The target is an amidohydrolase-related domain-containing protein from Basidiomycota. Its binding site here is a surface of helices and loops that mixes charged and nonpolar side chains.

Target sequence: MPSLVSTAPIRTDQPCPPGSWDVHHHIFDLDKFPLAPTRHFTPSSAPLRSFETFQHSMGIEHACIAHGLSFGTDPSSLLYYLKYFNETGRAYACIDIEKTTDEQIQSMKDQGVKGIRIDYHLHKAQHDKEQQIRCMKRYADRIAPFGWGLQTYHPHPEYYDSLAPIIASLPVSMVVDHFGGLKTASLLEFQGIDTSSFDVAAQPGLGALCSLLKDNKLWIKLSAPYRCSEDPTFEDMKPLVRALVDANPDRVLYGSDWPHTQPFHRRPKGLKGEDVETFLDFDDKTWVNKLKTWLSDDEWDKLMVKNPRVFIGYEGKD

Starting minibinder, 66 residues: MLKYLIASAAAEFEDYDPDDPELKAFIKSLEELIDEYEAEAKKMPDPGEEFADLAESRKIVNARKQ

Folding the sequences together gives this model.
Amino acid sequence: MPSLVSTAPIRTDQPCPPGSWDVHHHIFDLDKFPLAPTRHFTPSSAPLRSFETFQHSMGIEHACIAHGLSFGTDPSSLLYYLKYFNETGRAYACIDIEKTTDEQIQSMKDQGVKGIRIDYHLHKAQHDKEQQIRCMKRYADRIAPFGWGLQTYHPHPEYYDSLAPIIASLPVSMVVDHFGGLKTASLLEFQGIDTSSFDVAAQPGLGALCSLLKDNKLWIKLSAPYRCSEDPTFEDMKPLVRALVDANPDRVLYGSDWPHTQPFHRRPKGLKGEDVETFLDFDDKTWVNKLKTWLSDDEWDKLMVKNPRVFIGYEGKD
Amino acid sequence: MLKYLIASAAAEFEDYDPDDPELKAFIKSLEELIDEYEAEAKKMPDPGEEFADLAESRKIVNARKQ
């Protein structure tokens, strides 16, 4: 029987506004859904109940699940949990487009799937610019009849100078994760690189990402600053946040990246795909509160509430 | 600025076999990108800071080919 939902508990420390969306997170319910044997990493368990606790603590009301790549091309877990989020749940799935029929795609669309997350590790494209271009075109052609979009991530923001014309020409929308992989001086210093002449605002790829945003050819997730920065306060992310928002405040999105899998640059050497990794102990509230201080009220409302409604095509009442 | 991003990404391949196809694809992608930057810079009488360090970028990539 449905419970009474007349009031939520008073959470004066909830940083996210009413109607807010989290457009990037993963649920790893490993008791129910096995991981793919071909996976490049093995997460710890992060079941639905833990995610619910996280949502409530943040004041997040809506979810768009990003397919956890450790499940390979099996969307079973994602489809199971879409039902939990009622009619507001959405997702980007990773599927085998060569084996998935039109009927299966339509069924996933009817369940709330809005696009495909391309697994560049699967396609050996993570570092291969030419293969990334082939993947984007192939997936886009397959899904365009369904009104689906593409979601990608790779750690090479410098590639966007070459990728931008391709992205702009796709017959589908594109969203890139985690600031497009843009880097900060603190990350470079963590890697042992002398940054005395590094200018974060002049880094290759930032201009291309901004141009795509200005032209409404890209969505970008302001998510997972630990993939871009090793500054314990993340203050050095401010120039990147401002540059992307200034380029187009209508095309930026919030994602928590919960449960916070390890960034590649922090993974111990010699780990195998089957080795279990712990999650980062990331302070989401401090980060979200800091992010809010860098934005106007209108920009904040767009990031958390209005932009995700456009991105998802959500017209429901909040 | 390109040299910083190349160096950052190259750390990912510290443990890779020199013959690994993924490393070779990375090197090829960077060579193409540097070629594009060099071609653009040649069109300019005085290229800006964004084209600085292309020779150093090429050296970094060449060192990874060894």
């Amino acid at each position: 029987m449905p419970s009474l939902v007349s009031t939520a508990p008073i959470r004066t420390d909830q940083p996210c506004p009413p109607g807010s969306w989290d457009v990037h997170h993963h649920i790893f319910d490993l008791d129910k859904f096995p991981l793919a044997p071909t996976r490049h990493f093995t997460p710890s368990s992060a079941p639905l109940r833990s995610f619910e606790t996280f949502q409530h603590s943040m004041g997040i009301e809506h979810a768009c699940i990003a397919h956890g790549l450790s499940f390979g091309t099996d969307p079973s877990s994602l489809l199971y949990y879409l039902k939990y989020f009622n009619e507001t749940g959405r997702a980007y799935a990773c599927i085998d487009i060569e084996k998935t029929t039109d009927e299966q795609i339509q069924s996933m669309k009817d369940q709330g799937v809005k696009g495909i997350r391309i697994d560049y590790h699967l396609h050996k494209a993570q570092h291969d610019k030419e293969q990334q271009i082939r993947c984007m075109k192939r997936y886009a052609d397959r899904i365009a009849p369904f009104g689906w979009g593409l979601q990608t991530y790779h750690p090479h923001p410098e590639y966007y100078d070459s990728l931008a014309p391709i992205i702009a020409s796709l017959p589908v929308s594109m969203v890139v994760d985690h600031f497009g992989g843009l880097k900060t001086a603190s990350l470079l210093e963590f890697q042992g690189i002398d940054t005395s002449s590094f200018d974060v605002a002049a880094q290759p790829g930032l201009g291309a990402l901004c141009s795509l945003l200005k032209d409404n050819k890209l969505w970008i997730k302001l998510s997972a600053p630990y993939r871009c920065s090793e500054d314990p306060t993340f203050e050095d992310m401010k120039p990147l946040v401002r540059a992307l928002v200034d380029a187009n405040p209508d095309r930026v999105l919030y994602g928590s990246d919960w449960p916070h899998t390890q960034p590649f640059h922090r993974r111990p050497k010699g780990l195998k795909g089957e080795d279990v990794e712990t999650f980062l102990d990331f302070d989401d509230k401090t980060w979200v509160n800091k992010l809010k201080t860098w934005l106007s009220d209108d920009e904040w409302d767009k990031l958390m509430v209005k932009n995700p409604r456009v991105f998802i095509g959500y017209e429901g009442k909040d | 600025m390109l040299k910083y991003l190349i160096a950052s990404a190259a750390a990912e391949f510290e443990d890779y076999d020199p013959d690994d196809p993924e490393l070779k694809a990375f090197i090829k992608s960077l060579e193409e990108l540097i070629d594009e930057y060099e071609a653009e810079a040649k069109k300019m009488p005085d290229p800006g800071e964004e084209f600085a360090d292309l020779a150093e970028s090429r050296k970094i990539v060449n060192a990874r080919k060894q």

All structures and binding effects described here are computed, and none has been measured. Residues numbered above 100 belong to the target, and the others to the binder. Each mutant is made from, and compared with, the best design so far, called the template.

What does A11L/E32S do to the starting design, where A11 in helix 1 grazes the target's Q191, and E32 in helix 2 forms a salt bridge with K129 close to E130?

Predicted affinity increases greatly, and this mutant becomes the template. L11 packs against Q191, while S32 holds K129 through a hydrogen bond. Leucine probably buries more surface, and serine may relieve repulsion from E130, but their contributions cannot be separated.

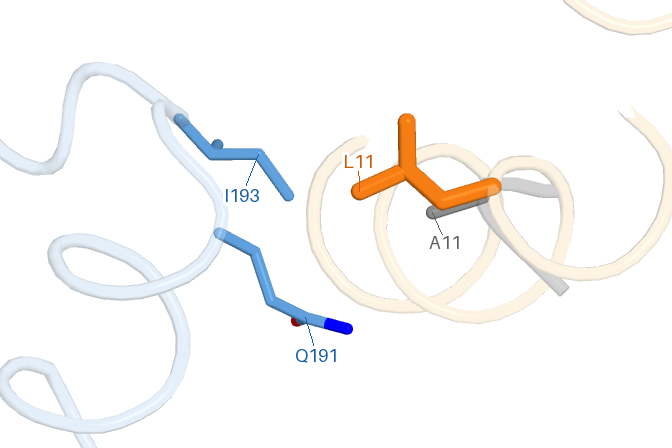
The A11L swap beside Q191 and I193, with the old side chain gray, the new one orange and target residues blue. Only one of the repeated predictions is pictured each time, with dashes for its possible hydrogen bonds; some don't hold up in repeat predictions, and the text doesn't count them.

S8 touches K183 and hydrogen-bonds to Q191, E22 brushes K124 and H127, and S29 hydrogen-bonds to the backbone of H127 and K129 while resting on K129 and Y159. How does S8W/E22Y/S29I fare?

It is predicted to bind far more weakly, with no reliable placement on the target. Bulky replacements for the serines would give up their side-chain hydrogen bonds and may crowd the interface.

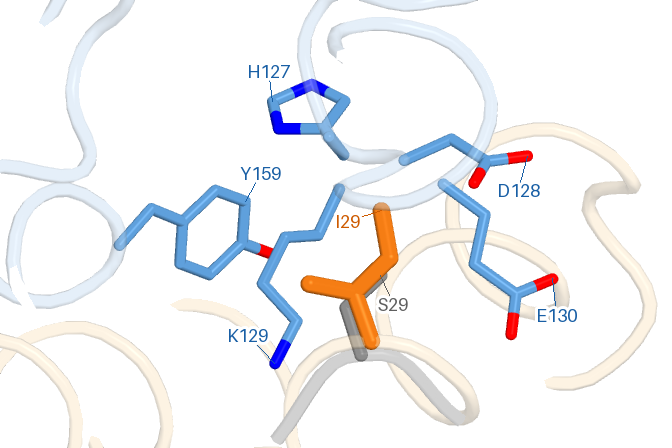
S29I laid onto the template's pose, with target residues H127, D128, K129, E130 and Y159.

What follows from L30S/E40K in helix 2, where L30 lightly touches E158 and Y159 and E40 has no lasting target contact?

Predicted affinity decreases sharply, and the binding pose is uncertain. Losing leucine might loosen the binder's own packing, but these sparse contacts do not explain the result.

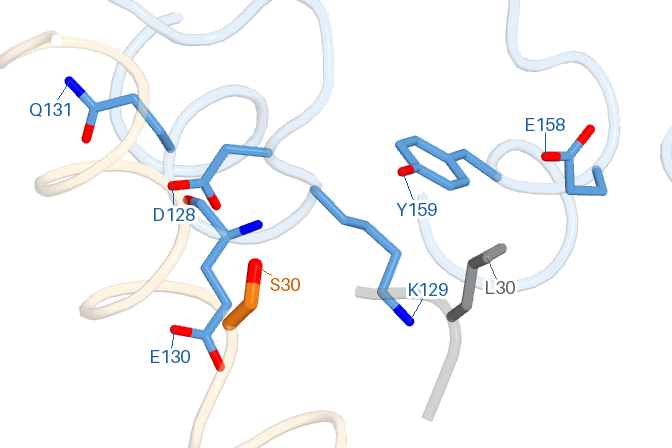
L30S laid onto the template's pose, near target residues including K129, E158 and Y159.

In helix 1, Y4 lies against L188, S197 and F198 and hydrogen-bonds to the S197 backbone, L5 meets E158, K183 and P204, and F13 touches H127. What is the effect of Y4H/L5E/F13H?

The mutant is far inferior by the score and has no dependable pose. It probably sacrifices nonpolar packing, and E5 would bring a negative charge next to E158.

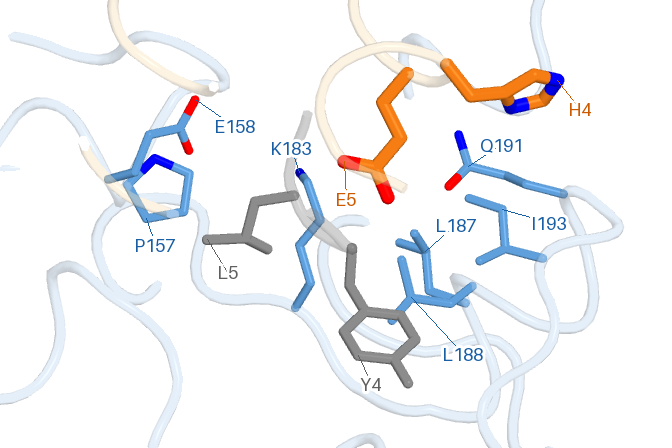
Y4H/L5E laid onto the template's pose, with target residues including E158, K183, L188 and I193.

What about Y4F/E22V/S29T, which alters the tyrosine bonded to the S197 backbone, the glutamate skimming H127 and the serine tucked against K129 and Y159?

Predicted affinity decreases steeply, and no clear pose emerges. Even conservative swaps may disturb a close fit: phenylalanine lacks tyrosine's hydroxyl, and threonine adds a methyl group. E22V could also contribute.

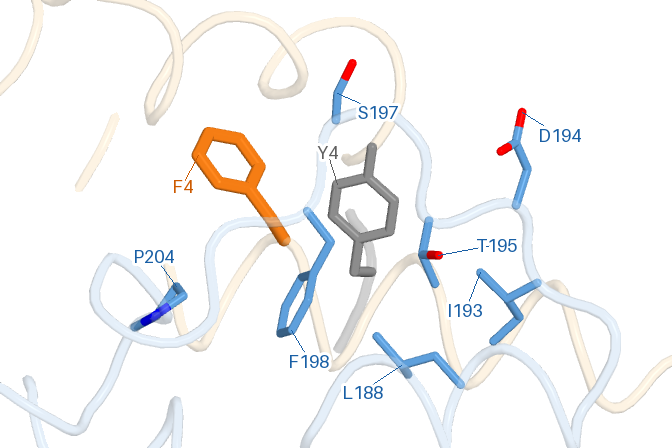
Y4F laid onto the template's pose, with target residues including L188, I193, S197 and F198.

Along helix 2, L30 grazes E158 and Y159, L33 rests on E158, and Y37 both touches and hydrogen-bonds to D161. How does L30F/L33D/Y37F compare?

Much weaker binding is predicted, without a trustworthy pose. Likely costs are repulsion between D33 and E158 and removal of the hydroxyl available to D161.

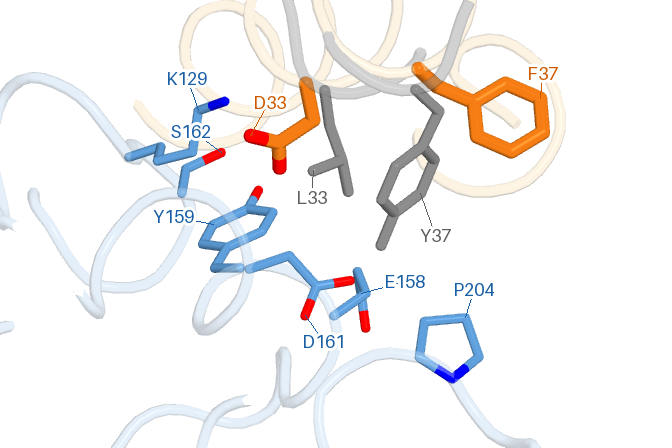
L33D/Y37F laid onto the template's pose, with target residues including E158, Y159, D161 and P204.

What happens with L33V/E40K/E49K, given that L33 contacts E158, while E40 and helix 3's E49 have no steady target partner?

Predicted affinity increases, and all three swaps enter the template. V33 packs against E158 and Y159, K40 forms a salt bridge with D161, and K49 stays unengaged. Elsewhere, D15 pairs with K269, L30 meets Y159 and Y37 reaches P204, although M1, L2 and F13 lose some packing. The new charge pair at D161 plausibly helps, but E40K also appears in the inferior L30S/E40K, so it is no guarantee.

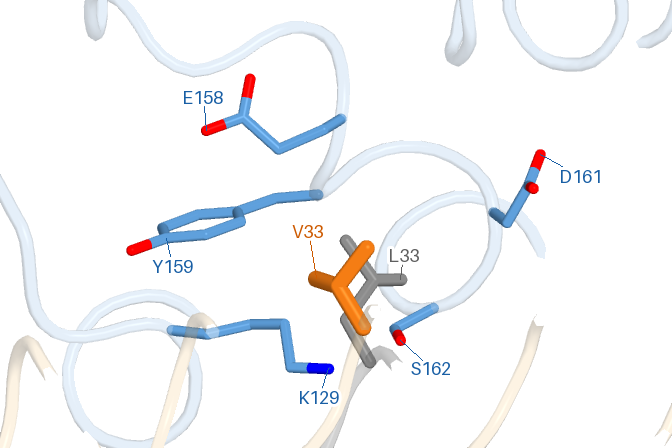
L33V with target residues K129, E158, Y159, D161 and S162.

L11 now sits against Q191, the loop residue D15 pairs with K269, and Y37 spans D161 and P204, hydrogen-bonding to the former. Where does L11G/D15A/Y37S rank?

It is far inferior by the score, and its placement is unresolved. Each swap trims a contacting side chain, which probably costs packing and charge attraction, and glycine may also destabilize helix 1.

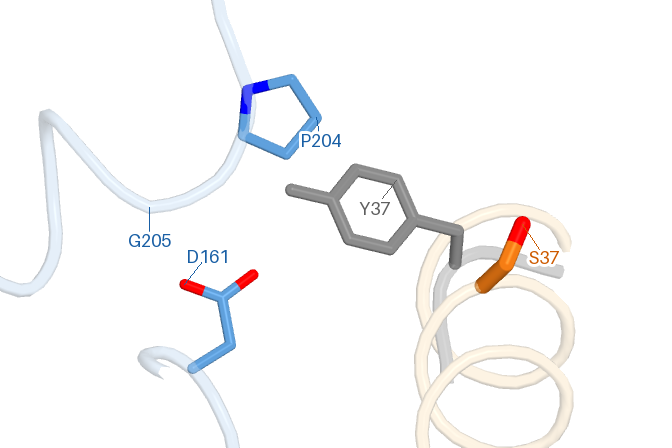
Y37S laid onto the template's pose, with target residues D161, P204 and G205.

How does A9T/L30S/E36R behave, when A9 in helix 1 only brushes H156 and E158, L30 leans on Y159, and E36 in helix 2 forms a salt bridge with K129?

It is predicted to bind more tightly and becomes the template. T9 packs against P155 and H156. R36 leaves K129 for D161 and S162, forming a salt bridge with D161 and a hydrogen bond to its backbone. These gains may outweigh the lost target contact at position 30 and the lost salt bridge between D15 and K269. The template now contains both L30S and E40K, so their earlier result evidently depends on the surrounding sequence.

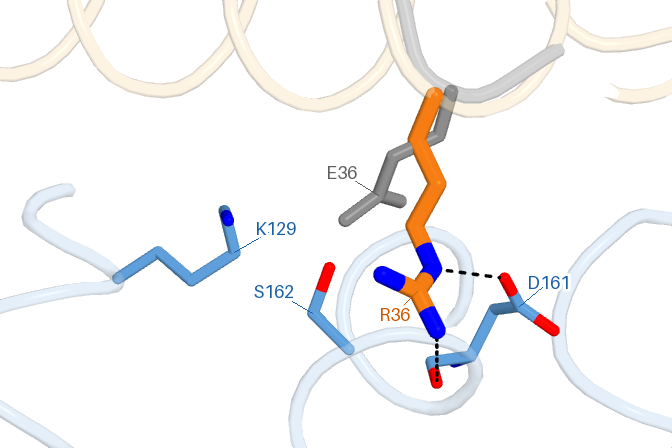
E36R with target residues K129, D161 and S162.

Y4 lies among L188, I193, S197 and F198, bonding to the backbone of the last two, while A7 touches I193 and F26 in helix 2 meets H127 and H156. What comes of Y4E/A7E/F26Q?

Predicted affinity decreases greatly, and the binder adopts a different pose. E4 keeps only I193, E7 has no steady partner, and Q26 contacts Q191 instead. Carboxylates are probably a poor match for the largely nonpolar patch around I193.

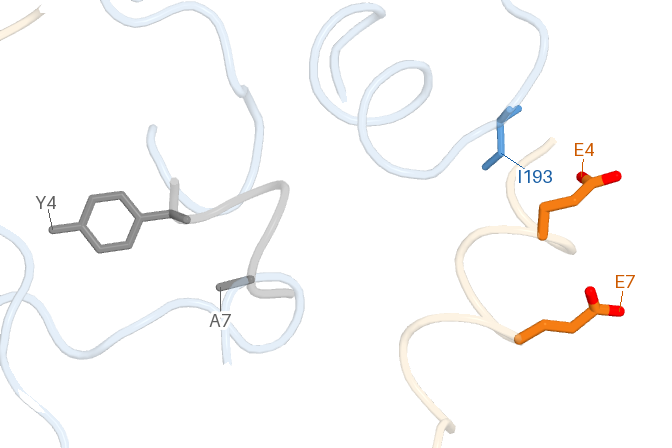
Y4E/A7E near target residue I193, with the old binder laid onto the new pose.

What does M1H/A25Y/Y37V change, where the terminal M1 nestles among F198, D199, A202, Q203 and P204, A25 in helix 2 touches D128, and Y37 covers D161 and P204?

The mutant is predicted to bind much more weakly. H1 retains only D199 and A202, Y25 still meets D128, and V37 loses steady contact with the target. Reduced packing around P204 from both positions 1 and 37 is a likely cause.

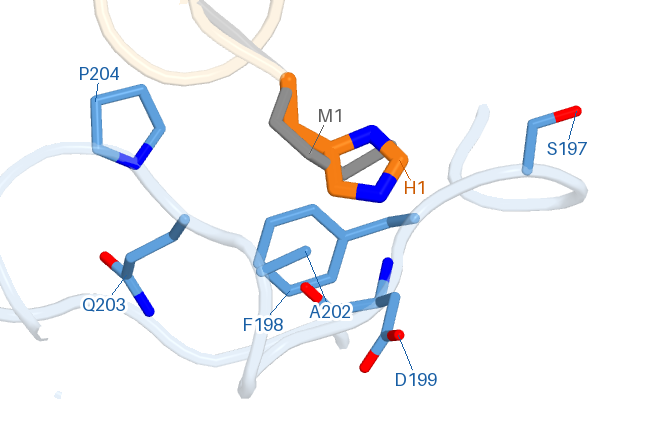
M1H with target residues S197, F198, D199, A202, Q203 and P204.

With Y4 against the patch around I193 and F198, A25 beside D128 and S32 hydrogen-bonded to K129, how does Y4K/A25H/S32Y turn out?

By the score it is far inferior, and no pose is convincing. Lysine probably cannot replace the ring's broad packing surface, while the larger residues may fit poorly near D128 and K129.

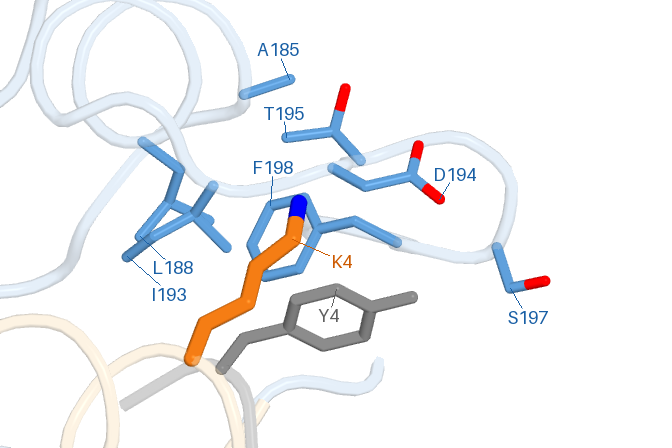
Y4K laid onto the template's pose, with target residues including L188, I193, S197 and F198.

M1, L2 and Y37 all touch P204, with L2 also against E158 and Y37 against D161. What results from M1V/L2E/Y37F?

There is a large decrease in predicted affinity, and the pose is in doubt. Valine lacks methionine's reach and E2 may repel E158, while the missing hydroxyl at position 37 could add to the cost.

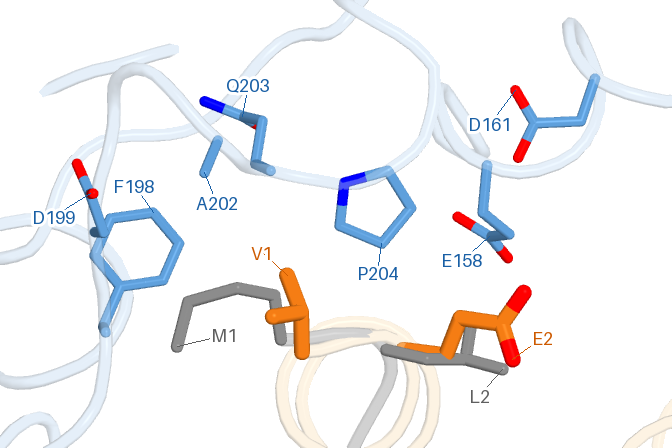
M1V/L2E with target residues including E158, F198, A202 and P204.

How does L11Y/F13S/Y37R perform, replacing the side chains that meet Q191, H127 and the pair D161 and P204, respectively?

It is expected to bind far more weakly and cannot be placed with confidence. Arginine might seem suited to D161, but losing the rings at positions 13 and 37, or enlarging position 11, may outweigh any attraction.

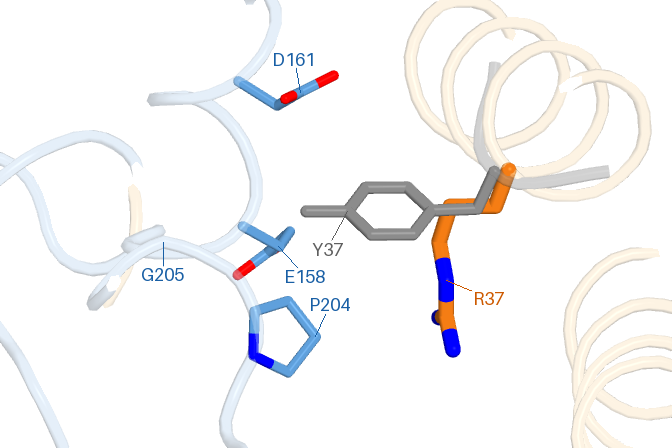
Y37R laid onto the template's pose, with target residues E158, D161, P204 and G205.

M1 fills the site around F198 and P204, E22 rests on H127, and S29 touches Y159 and hydrogen-bonds to the K129 backbone. What does M1K/E22T/S29G do?

Predicted affinity decreases sharply. All three positions keep only glancing contact: K1 with P204, T22 with H127, and G29 with K129 and Y159. Y4 gains a contact with T195, apparently too little to offset the lost packing and hydrogen bond.

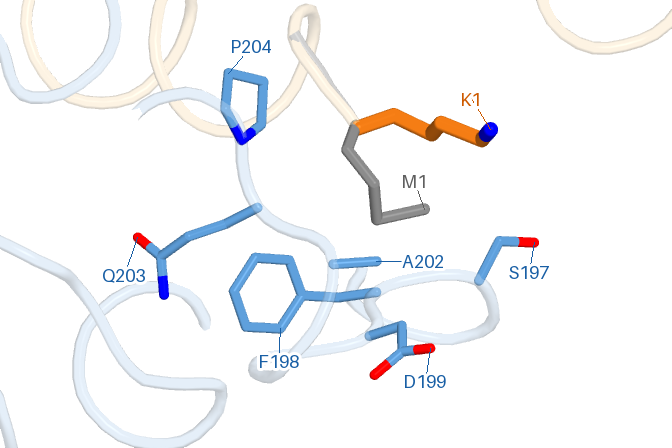
M1K with target residues S197, F198, D199, A202, Q203 and P204.

The best design overall is therefore the template carrying A9T/A11L/L30S/E32S/L33V/E36R/E40K/E49K. It is far superior to the start by the score, and its interface is modelled with confidence.

Final sequence: MLKYLIASTALEFEDYDPDDPELKAFIKSSESVIDRYEAKAKKMPDPGKEFADLAESRKIVNARKQ

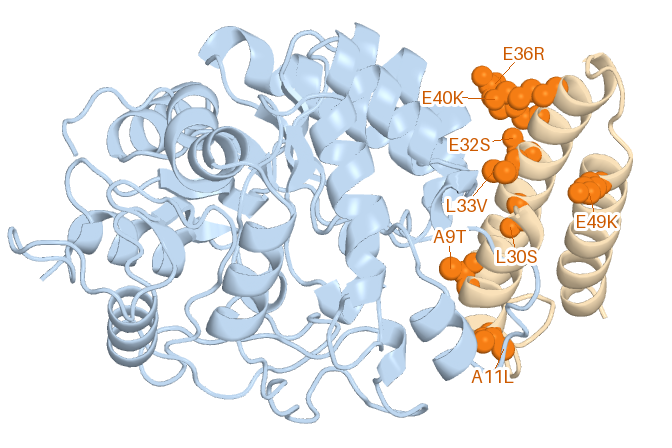
The whole final complex, with the target pale blue, the binder pale orange and side chains that differ from the start as orange spheres.

Because every mutant combines swaps, preferences at single positions remain inferences. At the binder's N-terminus and along helix 1, the predictions favor nonpolar packing: methionine at 1 against F198 and P204, leucines at 2 and 5 beside P204, and tyrosine at 4 to cover L188 and I193 while bonding to the target's backbone. S8 and L11 meet Q191, T9 meets P155 and H156, and the aromatic F13 and F26 lie against H127.

On helix 2, they favor small hydrogen-bonding residues at 29 and 32 near K129, a compact nonpolar residue at 33, and tyrosine at 37, with positive charges at 36 and 40 facing D161. They argue against adding acidic residues beside E158 or I193, replacing M1, Y4 or Y37, and putting bulky side chains where serines approach the target closely.